User: What chemical problem does a binder face on large ribosomal subunit protein uL10 from Pseudomonas aeruginosa?

Target: MAIKLEDKKAIVAEVNEAAKAALSAVVADARGVTVGAMTGLRKEAREAGVYVKVVRNTLLKRAVEGTQFDVLNDVFKGPTLIAFSNEHPGAAARIFREFAKGQDKFEIKAAAFEGQFLAANQIDVLASLPTYDEAVSQLMSVIQGATSKLARTLAAIRDQKEAAAA

Starting 66-residue minibinder: SRERREAHREVVPLALEMSARRLGITNPKMLSYYRAVLADFFADTTADDLRQISAAFRRALERDAQ

Expert: It must cover nonpolar side chains on the target's helices while leaving nearby polar groups with partners or access to water. All structures and outcomes here are computed, and none of these binders has been made or measured.

User: What do M30Q and F41I do in the binder's second helix?

Expert: The start has no reliable placement, so the contacts of Met30 and Phe41 are unknown. Predicted affinity stays level, and neither mutation is kept. Gln30 hydrogen-bonds to the target's Ser128 and Val125 backbone, and Ile41 meets a patch around target Val136 and Leu139, without evident benefit.

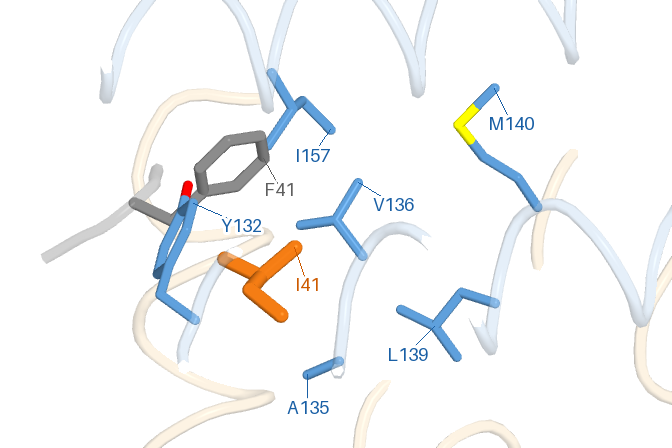
F41I is shown near target Val136 and Leu139, with the old side chain gray, the new orange and target residues blue. Only one of the repeated predictions is pictured each time, with dashes for its possible hydrogen bonds; the discussion ignores those that don't recur across predictions.

User: And M30W with D40A?

Expert: Met30 and Asp40, both in helix 2, have no assignable partners. The score is essentially unchanged, so the start stays. The variant's placement is also too uncertain to interpret.

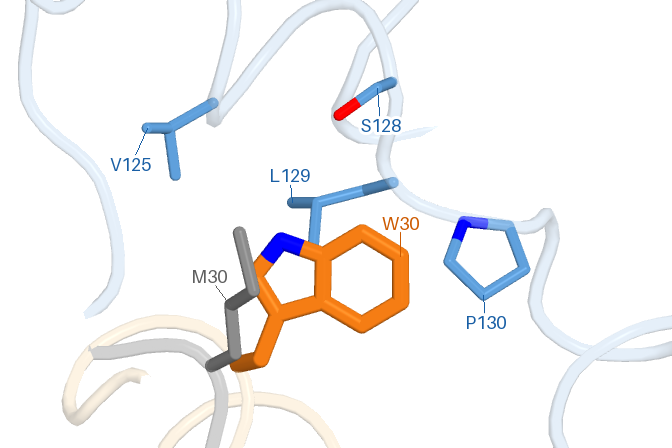
M30W appears near target Val125 and Leu129, with the old binder overlaid on the new pose.

User: What about Y33N with R59V?

Expert: Contacts are likewise unknown for Tyr33 in helix 2 and Arg59 in helix 3. The pair is computed to be neutral and is dropped. The binder still lacks a dependable position.

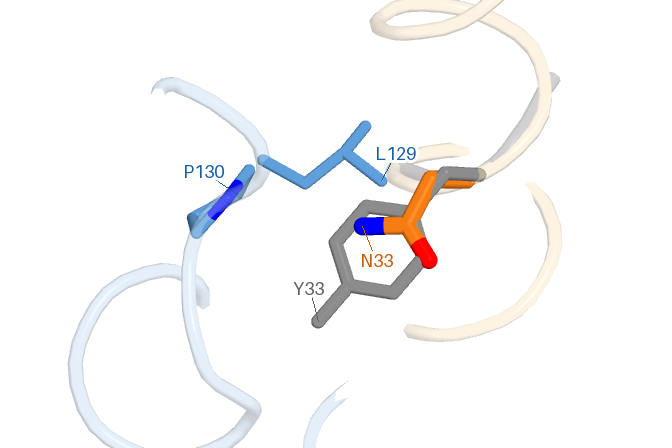
Y33N appears beside target Leu129 and Pro130, with the old binder overlaid on the new pose.

User: What does I53F do alone?

Expert: Ile53, in helix 3, has no established contacts. Predicted affinity rises sharply, making this the best design so far. Phe53 lies against target Thr147, Leu150, Thr153, Leu154 and Ile157. It may reach this largely nonpolar surface more easily, or suit its own helix better than beta-branched isoleucine.

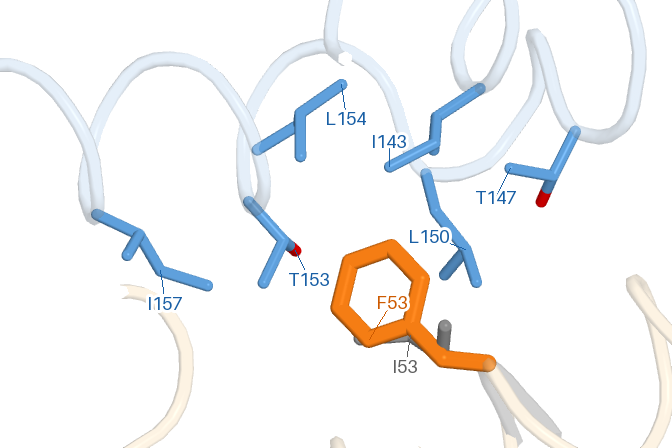
I53F faces target Leu150 and Leu154, with the old binder overlaid on the new pose.

User: From there, what about Y33V with F53L?

Expert: Tyr33 touches target Pro89, Leu129 and Pro130 and hydrogen-bonds to the backbone of Pro130 and Tyr132, while Phe53 holds the patch just described. The pair is predicted to be tolerated but is not adopted. Val33 meets target Phe113, Leu129 and Pro130, and Leu53 retains Leu150 and Leu154, suggesting that position 53 needs no aromatic ring.

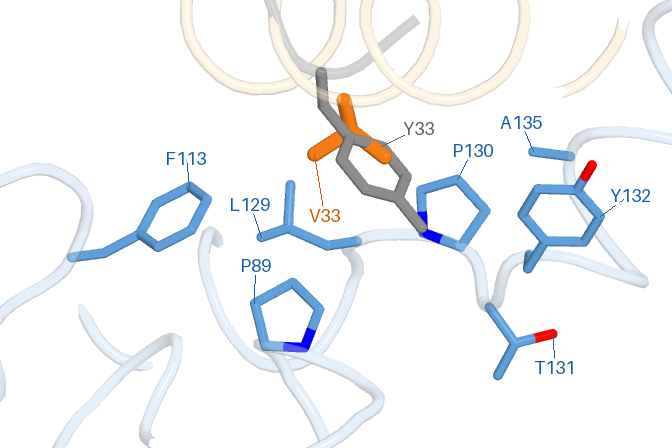
Y33V is shown among target Pro89, Phe113, Leu129 and Pro130.

User: How do M30R and S32R fare?

Expert: In helix 2, Met30 rests on target Leu129, and Ser32 grazes Glu114. Predicted binding hardly moves, so neither is kept. Arg30 adds hydrogen bonds to target Ser128, and Arg32 forms a salt bridge with Glu114. The cost of shedding water may cancel these gains.

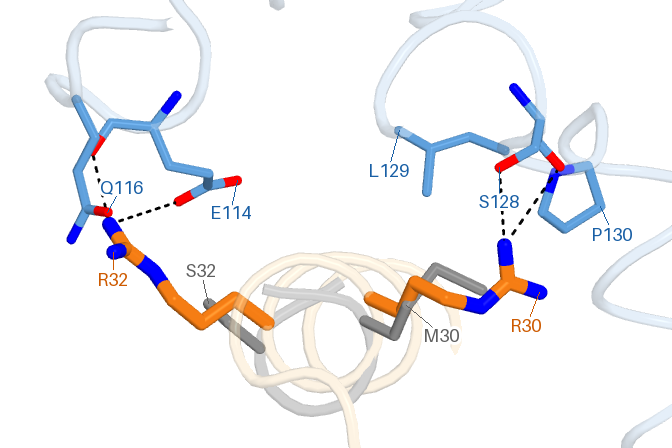
M30R and S32R are shown with target Glu114, Ser128 and Leu129.

User: And M30A with F53M?

Expert: Met30 touches target Leu129, and Phe53 spans the patch from Thr147 to Ile157. This variant is slightly inferior by the score and is set aside. Ala30 scarcely reaches Leu129, and Met53 loses Thr147 and Ile157. Either loss could contribute, although the tolerated leucine also gave up those two partners.

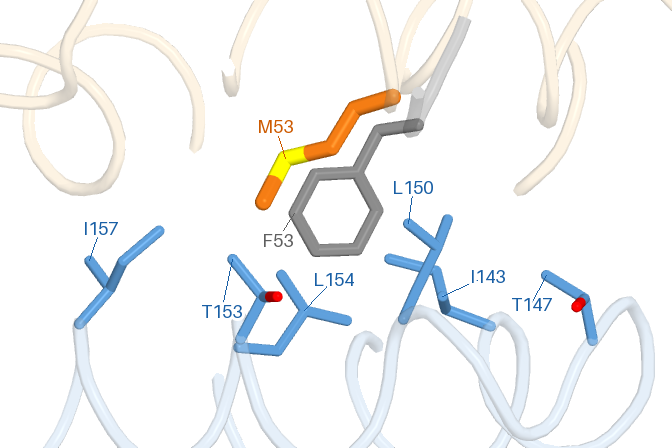
F53M is shown against target Thr147, Leu150, Leu154 and Ile157.

User: What happens with S32Y and F41Q?

Expert: Ser32 only brushes target Glu114, while Phe41 contacts Val136, Leu154, Ile157 and Arg158. The pair is predicted to impair binding and is dropped. Tyr32 reaches target Leu23, and Gln41 hydrogen-bonds to Tyr132 while still touching Val136 and Leu154. A polar amide among nonpolar neighbors may be costly, but Tyr32 could share the blame.

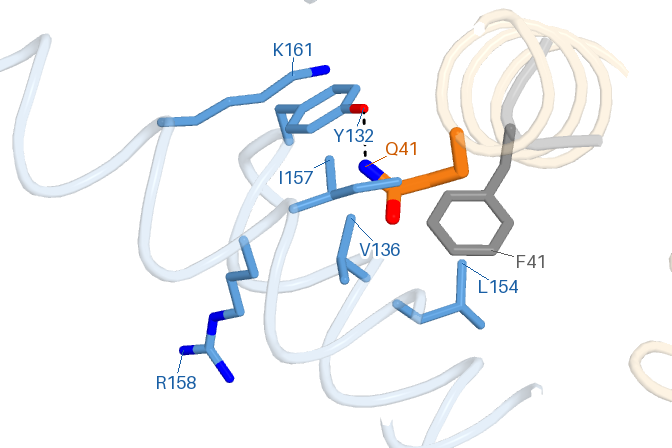
F41Q is shown with target Tyr132, Val136 and Leu154.

User: What about S32R with Q52R?

Expert: Ser32 sits at the edge of target Glu114, and Gln52, in helix 3, touches Leu150. Computed affinity is about the same, and neither carries forward. Arg32 pairs with target Glu114 and touches Gln116, while Arg52 keeps Leu150. Again the salt bridge brings no net gain.

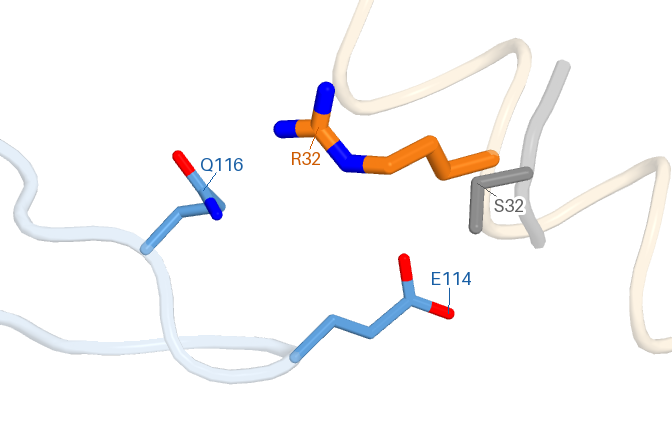
S32R is shown beside target Glu114 and Gln116.

User: And S32A, A36R and F41I together?

Expert: Along helix 2, Ser32 skims target Glu114, Ala36 has no consistent partner, and Phe41 contacts Val136, Leu154, Ile157 and Arg158. The combination is computed to be slightly favorable and becomes the best design so far. Ala32 touches target Glu114, Arg36 forms a salt bridge with it, and Ile41 meets Val136, Leu139 and Met140. Charge pairing, nonpolar fit and alanine's preference for helices could each help, but none is isolated.

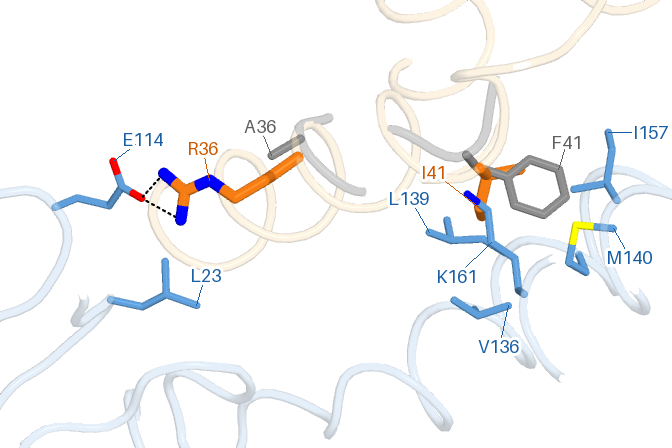
F41I and A36R are shown with target Glu114, Val136, Leu139 and Met140.

User: What do K29V and T45L do on that background?

Expert: Lys29, in helix 2, lies against target Phe113, Gln116 and Leu118, and the loop residue Thr45 just reaches Ile157. The pair is predicted to improve binding greatly, and both are kept. Val29 nestles against target Leu118, Val125 and Leu126, while Leu45 has no lasting contact. Binder Tyr33 also gains a hydrogen bond to target His88. Valine plausibly suits this greasy patch better than charged lysine, though Leu45 might act indirectly through the loop.

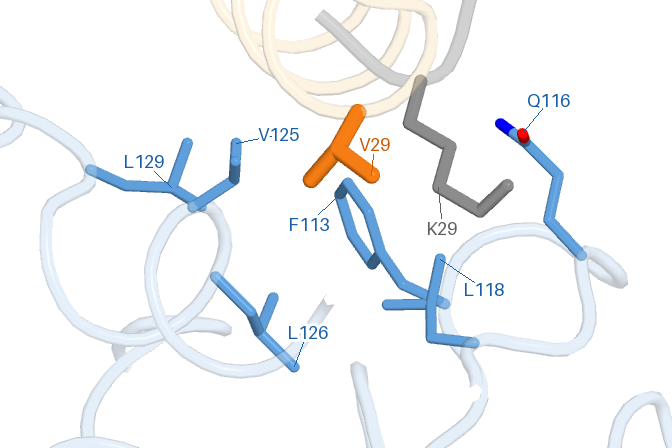
K29V is shown among target Phe113, Leu118, Val125 and Leu126.

User: What about F53L by itself?

Expert: In the current model, Phe53 touches target Ile143. Predicted affinity holds steady, and phenylalanine stays. Leu53 makes only glancing contact with target Thr147, so the ring's packing seems dispensable here.

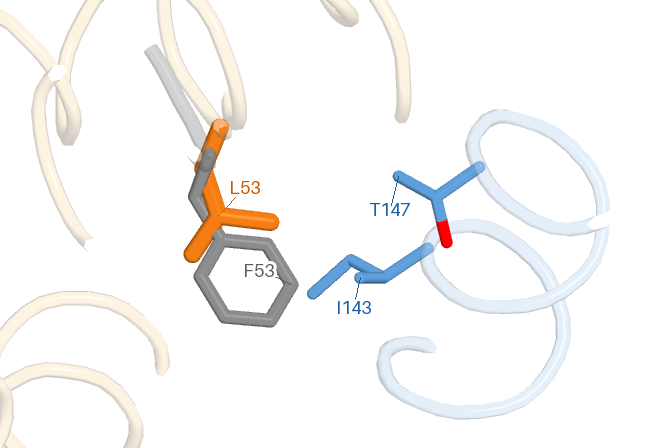
F53L is shown near target Ile143 and Thr147.

User: How about N27F with Y33I?

Expert: Asn27, in a binder loop, touches target Val125. Tyr33 contacts target His88, Pro89, Phe113, Leu129 and Pro130, with hydrogen bonds to His88 and the backbone of Pro130 and Tyr132. The pair is predicted to be severely damaging and is discarded. The binder can no longer be placed reliably. Losing the tyrosine's network is a plausible cause, but Phe27 may also interfere.

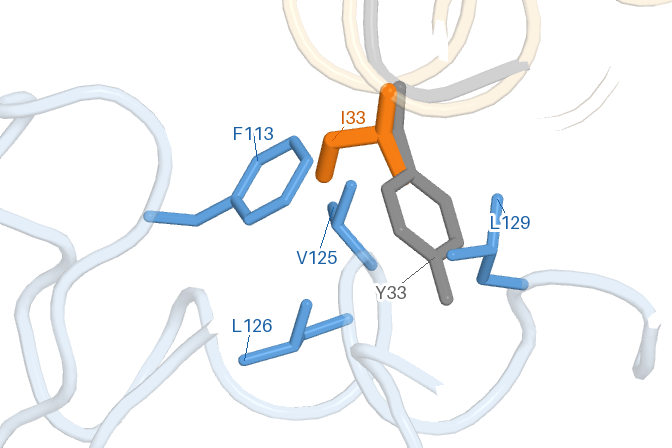
Y33I appears near target Phe113 and Leu129, with the old binder overlaid on the new pose.

User: What does I41L do?

Expert: Ile41 sits against target Val136 and Leu139. The mutation is computed to be neutral, so isoleucine remains. Leu41 shifts to target Met140, apparently trading one nonpolar fit for a comparable one.

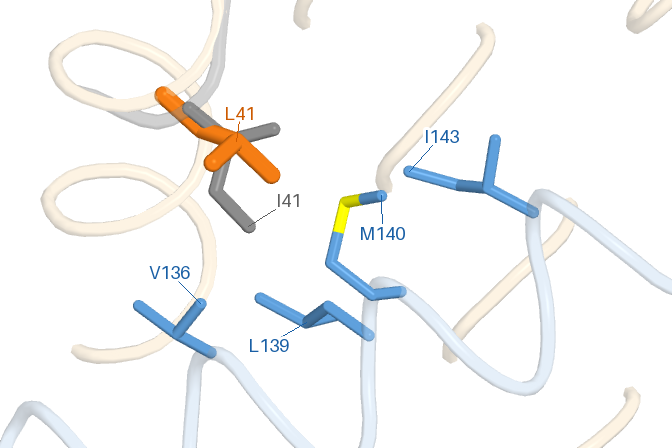
I41L is shown with target Val136, Leu139 and Met140.

User: And Y33V with R59M?

Expert: Tyr33 holds its network around target His88 and Pro130, while Arg59 has no stable partner on the target. Predicted affinity falls steeply, and neither is kept. Val33 retains only target Phe113 and Leu129, without hydrogen bonds, and Met59 makes no steady contact. Losing tyrosine is the likelier cause, though it is not isolated. Y33V was tolerated earlier alongside F53L, so tyrosine may matter more once it also engages His88.

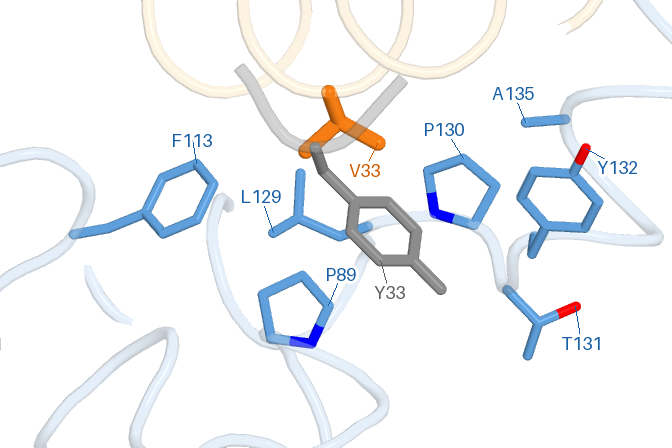
Y33V is shown with target Phe113, Leu129, Pro130 and Tyr132.

User: Which design is best overall?

Expert: The one carrying K29V, S32A, A36R, F41I, T45L and I53F. It is far superior to the start by the score, and its interface is predicted with confidence.

Sequence: SRERREAHREVVPLALEMSARRLGITNPVMLAYYRRVLADIFADLTADDLRQFSAAFRRALERDAQ

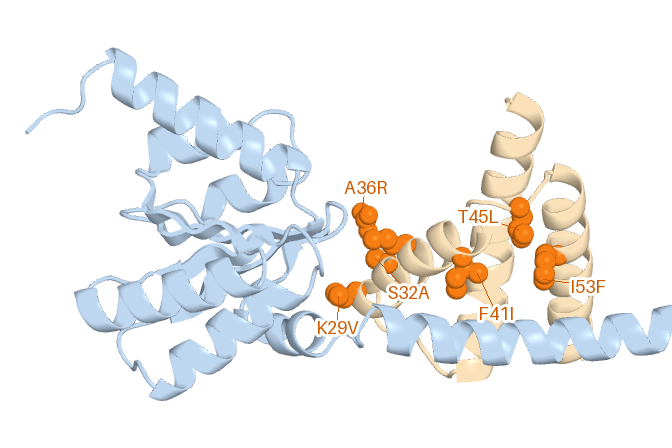
The whole complex shows the target in pale blue and the binder in pale orange, with side chains that differ from the start as orange spheres.

User: What does this target want from a binder?

Expert: The predictions favor a mostly nonpolar interface led by binder helix 2. They favor valine at 29, seen only together with Leu45, against target Leu118, Val125 and Leu126, and tyrosine at 33, which offers both a ring and hydrogen bonds. Binder Tyr34, Val37, Leu38 and Ile41 surround target Leu139, and leucine serves about as well at 41. Position 53 does well with phenylalanine or leucine, with Phe53 joining Phe42 and Phe57 around target Ile143.

Binder Arg35 and Arg36 complement target Glu114, although added salt bridges do not reliably raise predicted affinity. The models argue against isoleucine at 53 and, less firmly because those mutations came in pairs, against lysine at 29, glutamine at 41, or a small branched residue replacing a fully engaged Tyr33.